# Redesigning a nanobody against an archaeal Toprim domain-containing protein

The target is a Toprim domain-containing protein from Archaea.

Target sequence: MHYQEQGAWTRFGGIPVVVEGTRDERTLRALGFTGPIEKVNRGWDRPRLIAYLHSEYCSRPTPDRSPSVILLMDWDRTGGRIQSSIRERLMAMDCPVDEDLRNVLLRTMKPEGRTVESLWLMPHLLIH

Starting nanobody, numbered sequentially along the chain: EVQLQASGGGLVQAGGSLRLSCAASGSISNVKPEAWYRQSPGKERELVAKSLLGRIIYADSVKGRFTISNDAAKNTVDLQMNSLKPEDTAVYYCNAVFFDQRGGYIKLFSVWGQGTQVTVSS

The two are predicted to dock like this:
């Protein structure tokens, strides 16, 4: 039996992962993620979404100034724009965000996939 | 601790069939096997088939002959291999990729079963 650790590492203690949509959520669940998942695509405008995320996850100080949410938008142009928009708005409200998970997964996925849904296609992780 | 157990290999004549099965067990209950790979001596391990959430990929060399399937009741992934050819001779390995969040961190793991030998004689 052989384990190979191949992912981003961020402190997790009830911190949600924010993804774009339902297919991303289903993929994370199928890959064993058990923590909270929040979706950008839920029929709300951006200010309502930001207010909700702040109210749910950023109303209490985090220990050691750790992130309150993990942002994991797709790695395409649209996902990058959403990522930056949410990061900037939450940071302006003193809600620290994690982007390390996204950056590590991007490095392991290139060039095969650009979406969170496509994480199952990481051949570099699977070949080793 | 997660363990993958691969079974169903053996010796068959060309044109024959075999069914491989891979089961996951251990302390991480949401781990599901999702892929089959194979390796011939002196060659790199190659993807044979992979399945997640109804999405399936096959290697070009096996399309139309092999079928991957999941059994949710048994937490297994199977590979039905039909019309076998001598070039299908290899050790077959199953694989799971999963997030482990125990211990306060998010980690992504890949775990491999022990192989099962498939030998196709002409």
């Amino acid at each position: 039996m052989h384990y190979q650790e191949q992912g981003a590492w961020t402190r997790f203690g009830g911190i949600p992962v924010v993804v774009e949509g339902t297919r991303d959520e289903r993929t994370l669940r199928a890959l064993g993620f058990t923590g909270p998942i929040e979706k950008v695509n839920r029929g709300w405008d951006r200010p309502r979404l930001i207010a909700y995320l702040h109210s749910e996850y950023c109303s209490r100080p985090t220990p050691d100034r750790s992130p309150s949410v993990i942002l994991l938008m797709d790695w395409d142009r649209t996902g990058g724009r959403i990522q930056s928009s949410i990061r900037e708005r939450l940071m302006a409200m003193d809600c620290p965000v994690d982007e390390d998970l996204r950056n590590v997964l991007l490095r392991t996925m290139k060039p095969e996939g650009r979406t969170v849904e496509s994480l199952w296609l990481m051949p570099h992780l699977l070949i080793h | 601790e997660v363990q993958l157990q691969a079974s169903g290999g053996g010796l068959v004549q060309a044109g024959g069939s075999l069914r491989l099965s891979c089961a996951a067990s251990g302390s991480i209950s949401n781990v599901k096997p999702e892929a089959w790979y194979r390796q011939s001596p002196g060659k790199e391990r190659e993807l044979v088939a992979k399945s997640l959430l109804g999405r399936i990929i096959y290697a070009d060399s096996v399309k139309g002959r092999f079928t991957i399937s999941n059994d949710a009741a048994k937490n297994t992934v199977d590979l039905q291999m039909n019309s076998l050819k001598p070039e299908d001779t290899a050790v077959y390995y199953c694989n799971a990729v999963f997030f482990d969040q125990r211990g306060g961190y998010i980690k992504l793991f890949s775990v491999w079963g022990q192989g099962t030998q498939v030998t196709v004689s002409s």

All structures and binding outcomes here are computed predictions, not measurements.

## Step 1: F109V

In silico, F109V improves affinity over the starting design. The binder's Phe109, in CDR3, lies against target Glu5, whereas valine finds no lasting partner, and binder Tyr105 also loses its packing with target Arg11. Lost contacts hardly explain a gain, though a β-branched residue may suit this strand-like stretch. The variant becomes the template, the best design so far, on which further replacements are made.

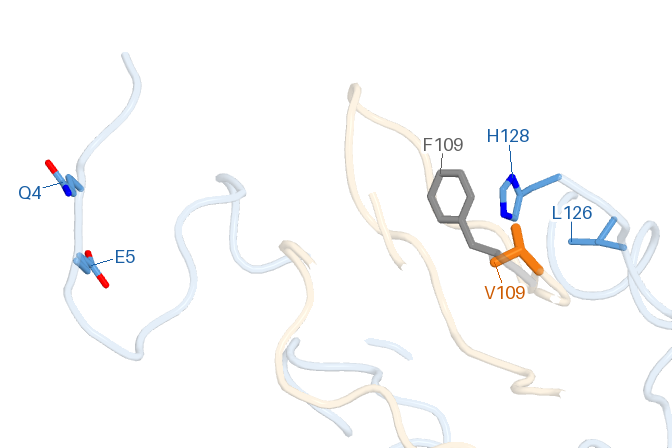
F109V, with the old side chain in gray, the new one in orange, and target Gln4, Glu5, Leu126 and His128 in blue. The close-ups each come from a single predicted structure, whose polar contacts are dashed; the text follows the consensus of the predictions, so the two can differ.

## Step 2: S110Q

Of the template and the S110Q variant, neither is predicted to be the better binder. Ser110 in CDR3 only grazes target Pro123, while glutamine hydrogen-bonds to target Glu5 and pairs with its backbone. Such bonds may do little more than repay the cost of displacing water. The template keeps serine.

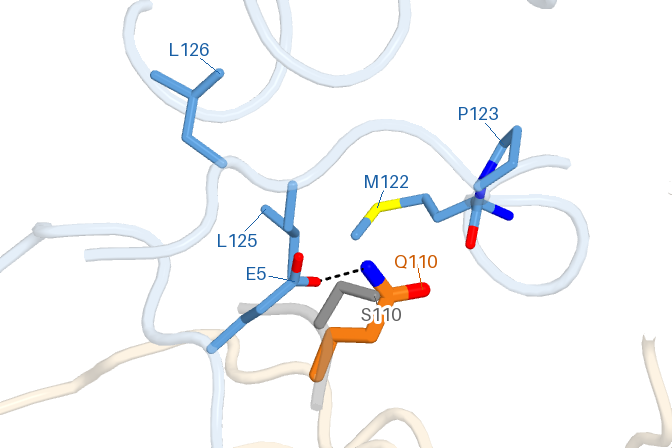
S110Q beside target Glu5, Met122, Pro123, Leu125 and Leu126.

## Step 3: K50R and S110R

With K50R and S110R, predicted affinity is neither gained nor lost. In CDR2, Arg50 does what lysine did, resting against target Trp120 and hydrogen-bonding to its backbone. In CDR3, Arg110 reaches the backbone of target Pro123 and leans on target His124, but again the extra contacts at this position bring no evident benefit. Neither replacement is kept.

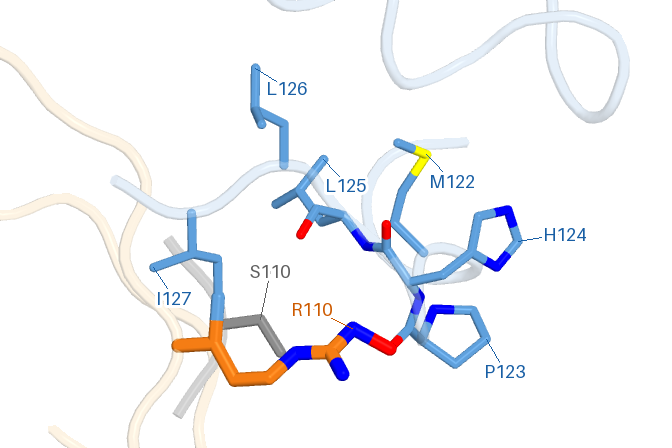
S110R with the target segment from Met122 to Ile127.

## Step 4: G54D and V97L

For G54D with V97L, the prediction is tighter binding. Val97 in CDR3 contacts target Leu31, and the longer leucine keeps that contact while also reaching target Trp120. In CDR2, Asp54 just brushes target Arg26, where glycine had no steady partner. Better filling of a hydrophobic gap is a plausible cause, but charge attraction could contribute too. Both replacements enter the template.

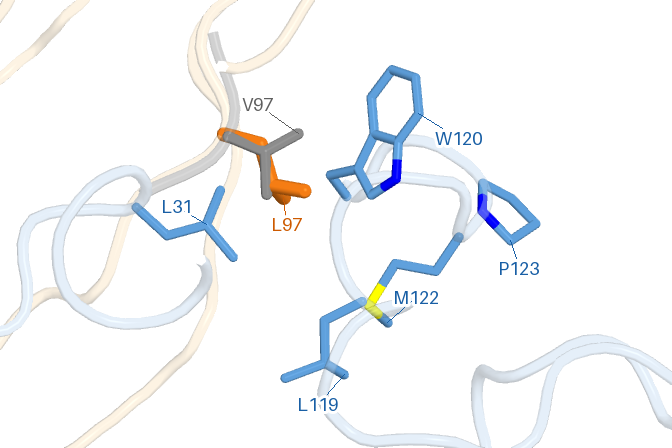
V97L among target Leu31, Leu119, Trp120, Met122 and Pro123.

## Step 5: K50L and L97Y

With K50L and L97Y, computed affinity declines sharply relative to the template. Binder Leu50 still meets target Trp120 but lacks the amino group that bonded to its backbone. Binder Tyr97 stays on target Leu31 and trades Trp120 for Met122. The missing hydrogen bond, a ring too bulky for the site, or both could be responsible. The template stands.

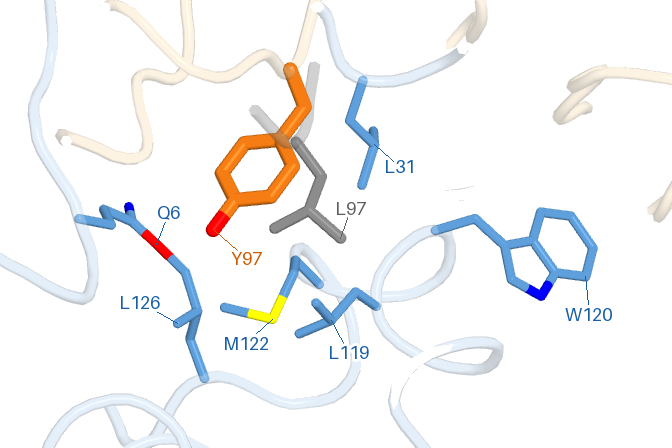
L97Y with target Gln6, Leu31, Trp120 and Met122 among its neighbours.

## Step 6: G103S

Between the template and the G103S variant, the model favors neither. Neither glycine nor serine at this CDR3 position holds a contact with the target, so the added hydroxyl presumably has little to act on. Glycine stays.

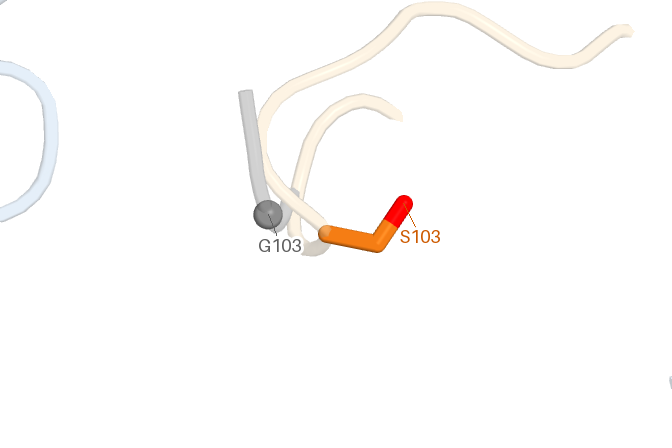
G103S, with no target residue near enough to be drawn.

## Step 7: L52Y and I106E

As a result of L52Y and I106E, a great deal of predicted affinity is lost. Leu52 in CDR2 nestles against target Ala30, Leu31 and Trp120; tyrosine gives up Leu31 and hydrogen-bonds to Thr27. In CDR3, Ile106 lies on target Phe12, while glutamate sits against target Phe33. Binder Gln101 loses its own contact with that ring, and binder Leu97 picks up target Pro123.

I suspect the cost of pressing a carboxylate against an aromatic surface, although the tyrosine may also crowd its site. Both are discarded.

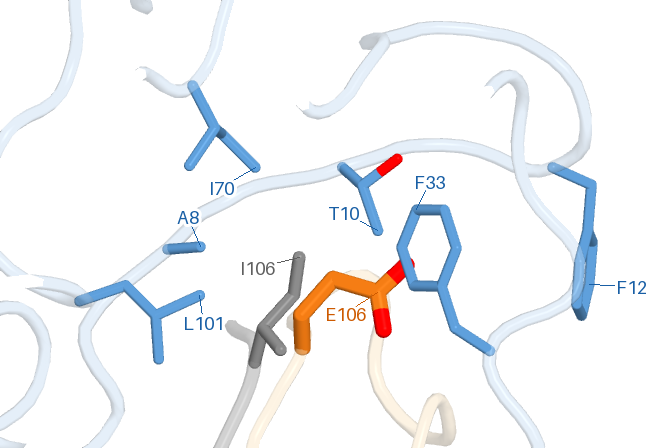
I106E near target Thr10, Phe12, Phe33, Ile70 and Leu101.

## Step 8: E34F and F99L

For E34F with F99L, the computed verdict is weaker binding. Position 34 in CDR1 stays marginal, skimming target Leu31 as glutamate and target Trp120 as phenylalanine. Phe99 in CDR3 spans target Leu28, Leu31 and Phe33; leucine retains the backbone hydrogen bond to Leu31 but no longer reaches Leu28. Binder Leu52 also slips off target Leu31. Thinner coverage of this hydrophobic patch is a reasonable guess, though either replacement could be at fault. The template is unchanged.

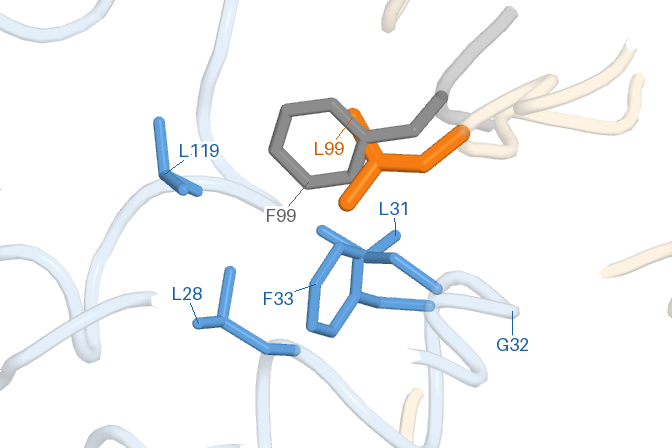
F99L with target Leu28, Leu31, Gly32, Phe33 and Leu119.

## Step 9: R55F and S110D

The variant carrying R55F and S110D falls below the template in modelled affinity. In CDR2, Phe55 lies against target Trp120 as arginine did. Binder Asp110 swaps serine's faint contact with target His124 for hydrogen bonds to target Gln4 and Gln6. Elsewhere, binder Asp54 gains a salt bridge to target Arg26, and binder Leu108 a backbone bond to target Gln6.

These gains do not explain the decline. Arginine's charge may matter, since it pairs with target Glu117 in the starting complex. Neither replacement is carried forward.

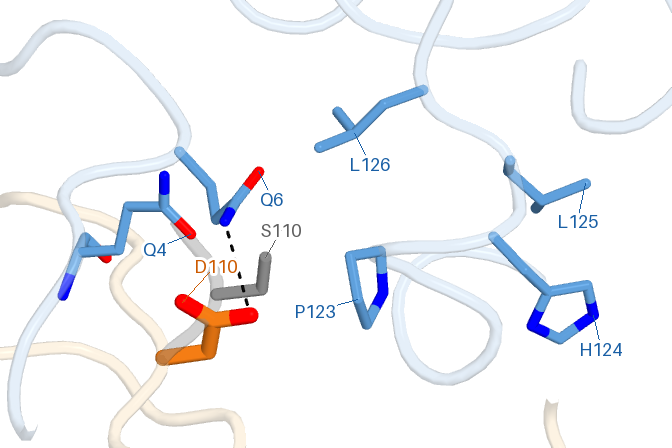
S110D with target Gln4, Gln6 and Pro123 through Leu126.

## Step 10: N30S and G103F

Set against the template, the variant with N30S and G103F is predicted to bind about equally well. Asn30 in CDR1 hydrogen-bonds to the backbone of target Gly32, and the shorter serine loses that link. Binder Phe103, like glycine, finds no stable partner. The bond appears dispensable, unless the two effects cancel. The template remains as it is.

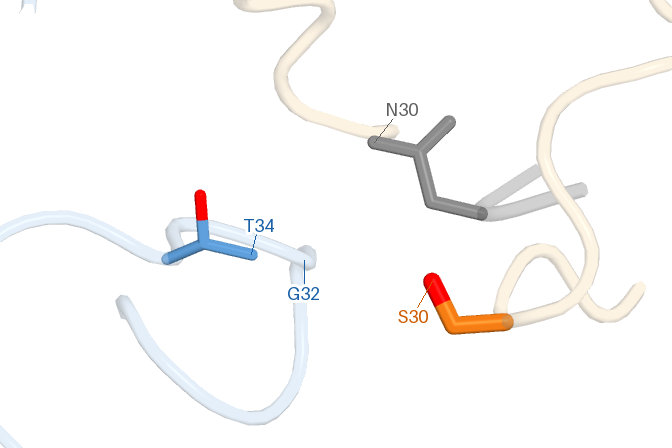
N30S near target Gly32 and Thr34.

## Step 11: N30Y and R55I

Together, N30Y and R55I cost predicted affinity. Binder Tyr30 rests on target Gly32 instead of hydrogen-bonding to it, and binder Ile55 maintains contact with target Trp120. The binder's Gln101 and framework Trp112 gain contacts with target Gly32 and Ile127, respectively, while its Leu52 loses target Leu31. Once more a hydrophobic substitute for Arg55 accompanies a decline, which suggests that packing alone is insufficient there, though Tyr30 could share the blame. Both are dropped.

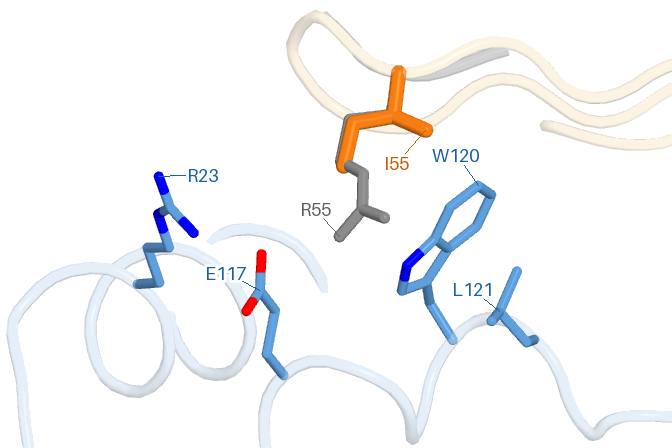
R55I with target Arg23, Glu117, Trp120 and Leu121.

## Step 12: I57E and Y105W

For I57E with Y105W, the model finds no real difference. Ile57 in CDR2 covers target Trp120 and Leu121, which glutamate scarcely reaches. In CDR3, Tyr105 only grazes target Phe12, whereas tryptophan spreads across target Trp9, Thr10 and Arg11. A loss may offset a gain, or both may matter little. Neither is adopted.

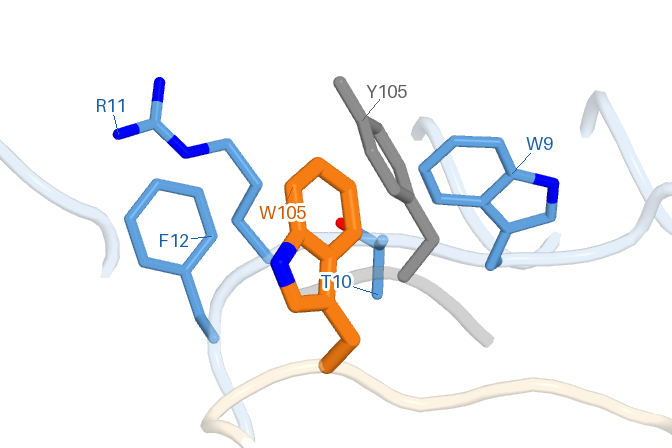
Y105W alongside target Trp9, Thr10, Arg11 and Phe12.

## Step 13: E34N and Y105G

In silico, E34N with Y105G raises affinity above the template's. Binder Asn34 is as peripheral to target Leu31 as glutamate was, and binder Gly105 only skirts target Thr10 through Gly13. The new contacts arise elsewhere: binder Leu52 meets target Thr27, and binder Leu108 pairs with the backbone of target Ala8. Glycine may let CDR3 settle along the target strand, or removing a charge near target Leu31 may help. Both replacements join the template.

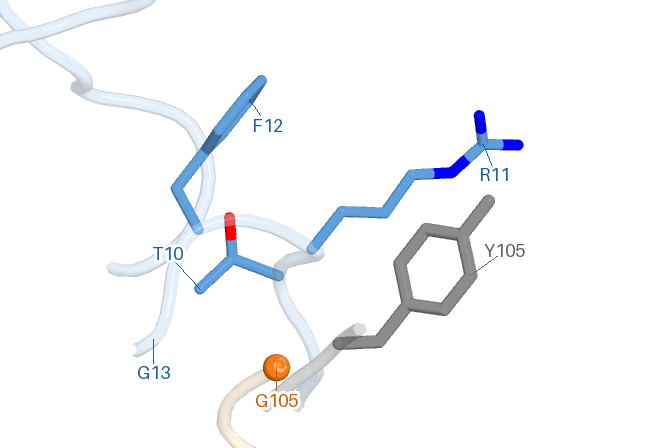
Y105G alongside target Thr10, Arg11, Phe12 and Gly13.

## Step 14: F99L

Of the template and the F99L variant, the better predicted binder is the template. Binder Leu99 touches the same target residues as phenylalanine, Leu28, Leu31 and Phe33, and keeps the backbone bond to Leu31. The contacts therefore offer no explanation, but this time the replacement stands alone, so the loss belongs to it. The broad ring probably fills the patch more completely. Phe99 stays.

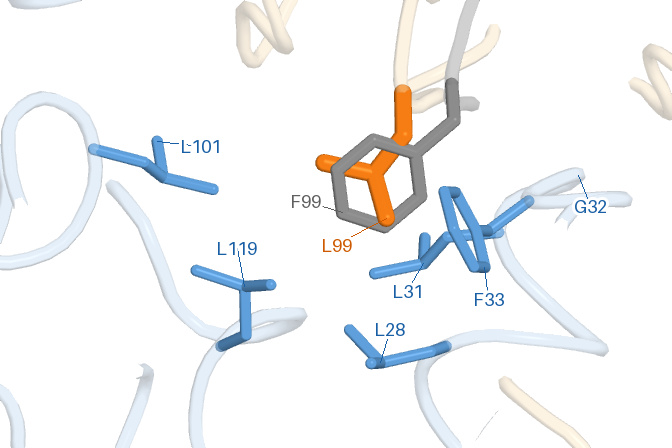
F99L among target Leu28, Leu31, Phe33, Leu101 and Leu119.

## Step 15: L97V and G105W

As a result of L97V and G105W, modelled affinity is lost. Binder Val97 leaves target Leu31 and Trp120 for Pro123, while binder Trp105 lies across target Trp9, Thr10 and Arg11. Framework Tyr37 gains contacts with target His124 and Ile127, and framework Arg45 also meets Ile127, but binder Leu52 loses target Thr27. Each replacement removes half of an earlier favorable pair, so either could account for the decline. The template is retained.

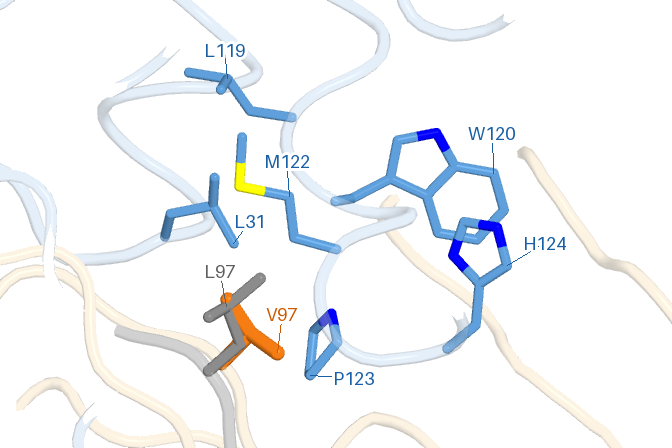
L97V with target Leu31, Trp120, Met122, Pro123 and His124.

## The resulting design

The best design overall is the template from step 13. It carries E34N, G54D, V97L, Y105G and F109V, and is predicted to bind far better than the starting nanobody.

Final sequence: EVQLQASGGGLVQAGGSLRLSCAASGSISNVKPNAWYRQSPGKERELVAKSLLDRIIYADSVKGRFTISNDAAKNTVDLQMNSLKPEDTAVYYCNALFFDQRGGGIKLVSVWGQGTQVTVSS

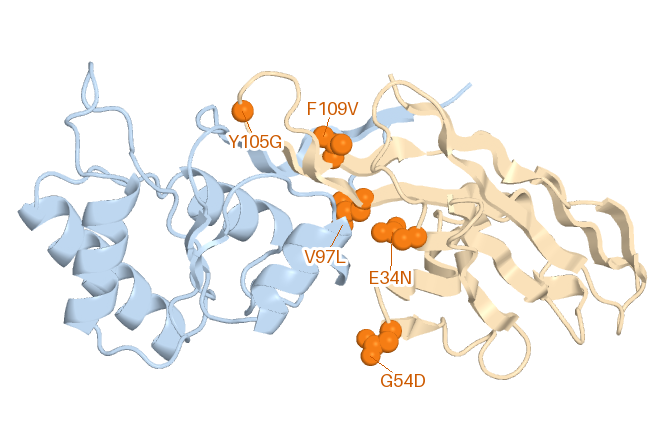
The whole final complex, with the target in pale blue, the binder in pale orange, and side chains that differ from the start as orange spheres.

## What this target wants from a binder

The predictions favor well-fitted hydrophobic coverage of target Leu31, Phe33 and Trp120. In the confidently modelled final complex, the binder supplies it through Leu52 and Ile57 in CDR2 and Leu97, Phe99 and Ile106 in CDR3. The cleanest evidence is for phenylalanine over leucine at 99. Leucine looks preferable to valine or tyrosine at 97, though only from paired replacements.

Around that core, the favored designs keep positive side chains at binder positions 50 and 55: lysine bonds to the backbone of target Trp120, and arginine forms a salt bridge with target Glu117. CDR3 also binds through its main chain, with Gly104, Ile106 and Leu108 pairing with target Gly13, Thr10 and Ala8. Smaller side chains can suit this stretch, since valine is favored over phenylalanine at 109, and glycine at 105 is favored in combination with Asn34.

The predictions argue against shrinking binder Phe99. Less certainly, because the replacements came in pairs, they argue against a charge at 106, tyrosine at 52 or 97, and hydrophobic residues at 50 or 55. No variant at binder positions 30, 103 or 110 brings a predicted gain, even when it adds hydrogen bonds, so fit at the core seems to count for more than extra contacts at the rim.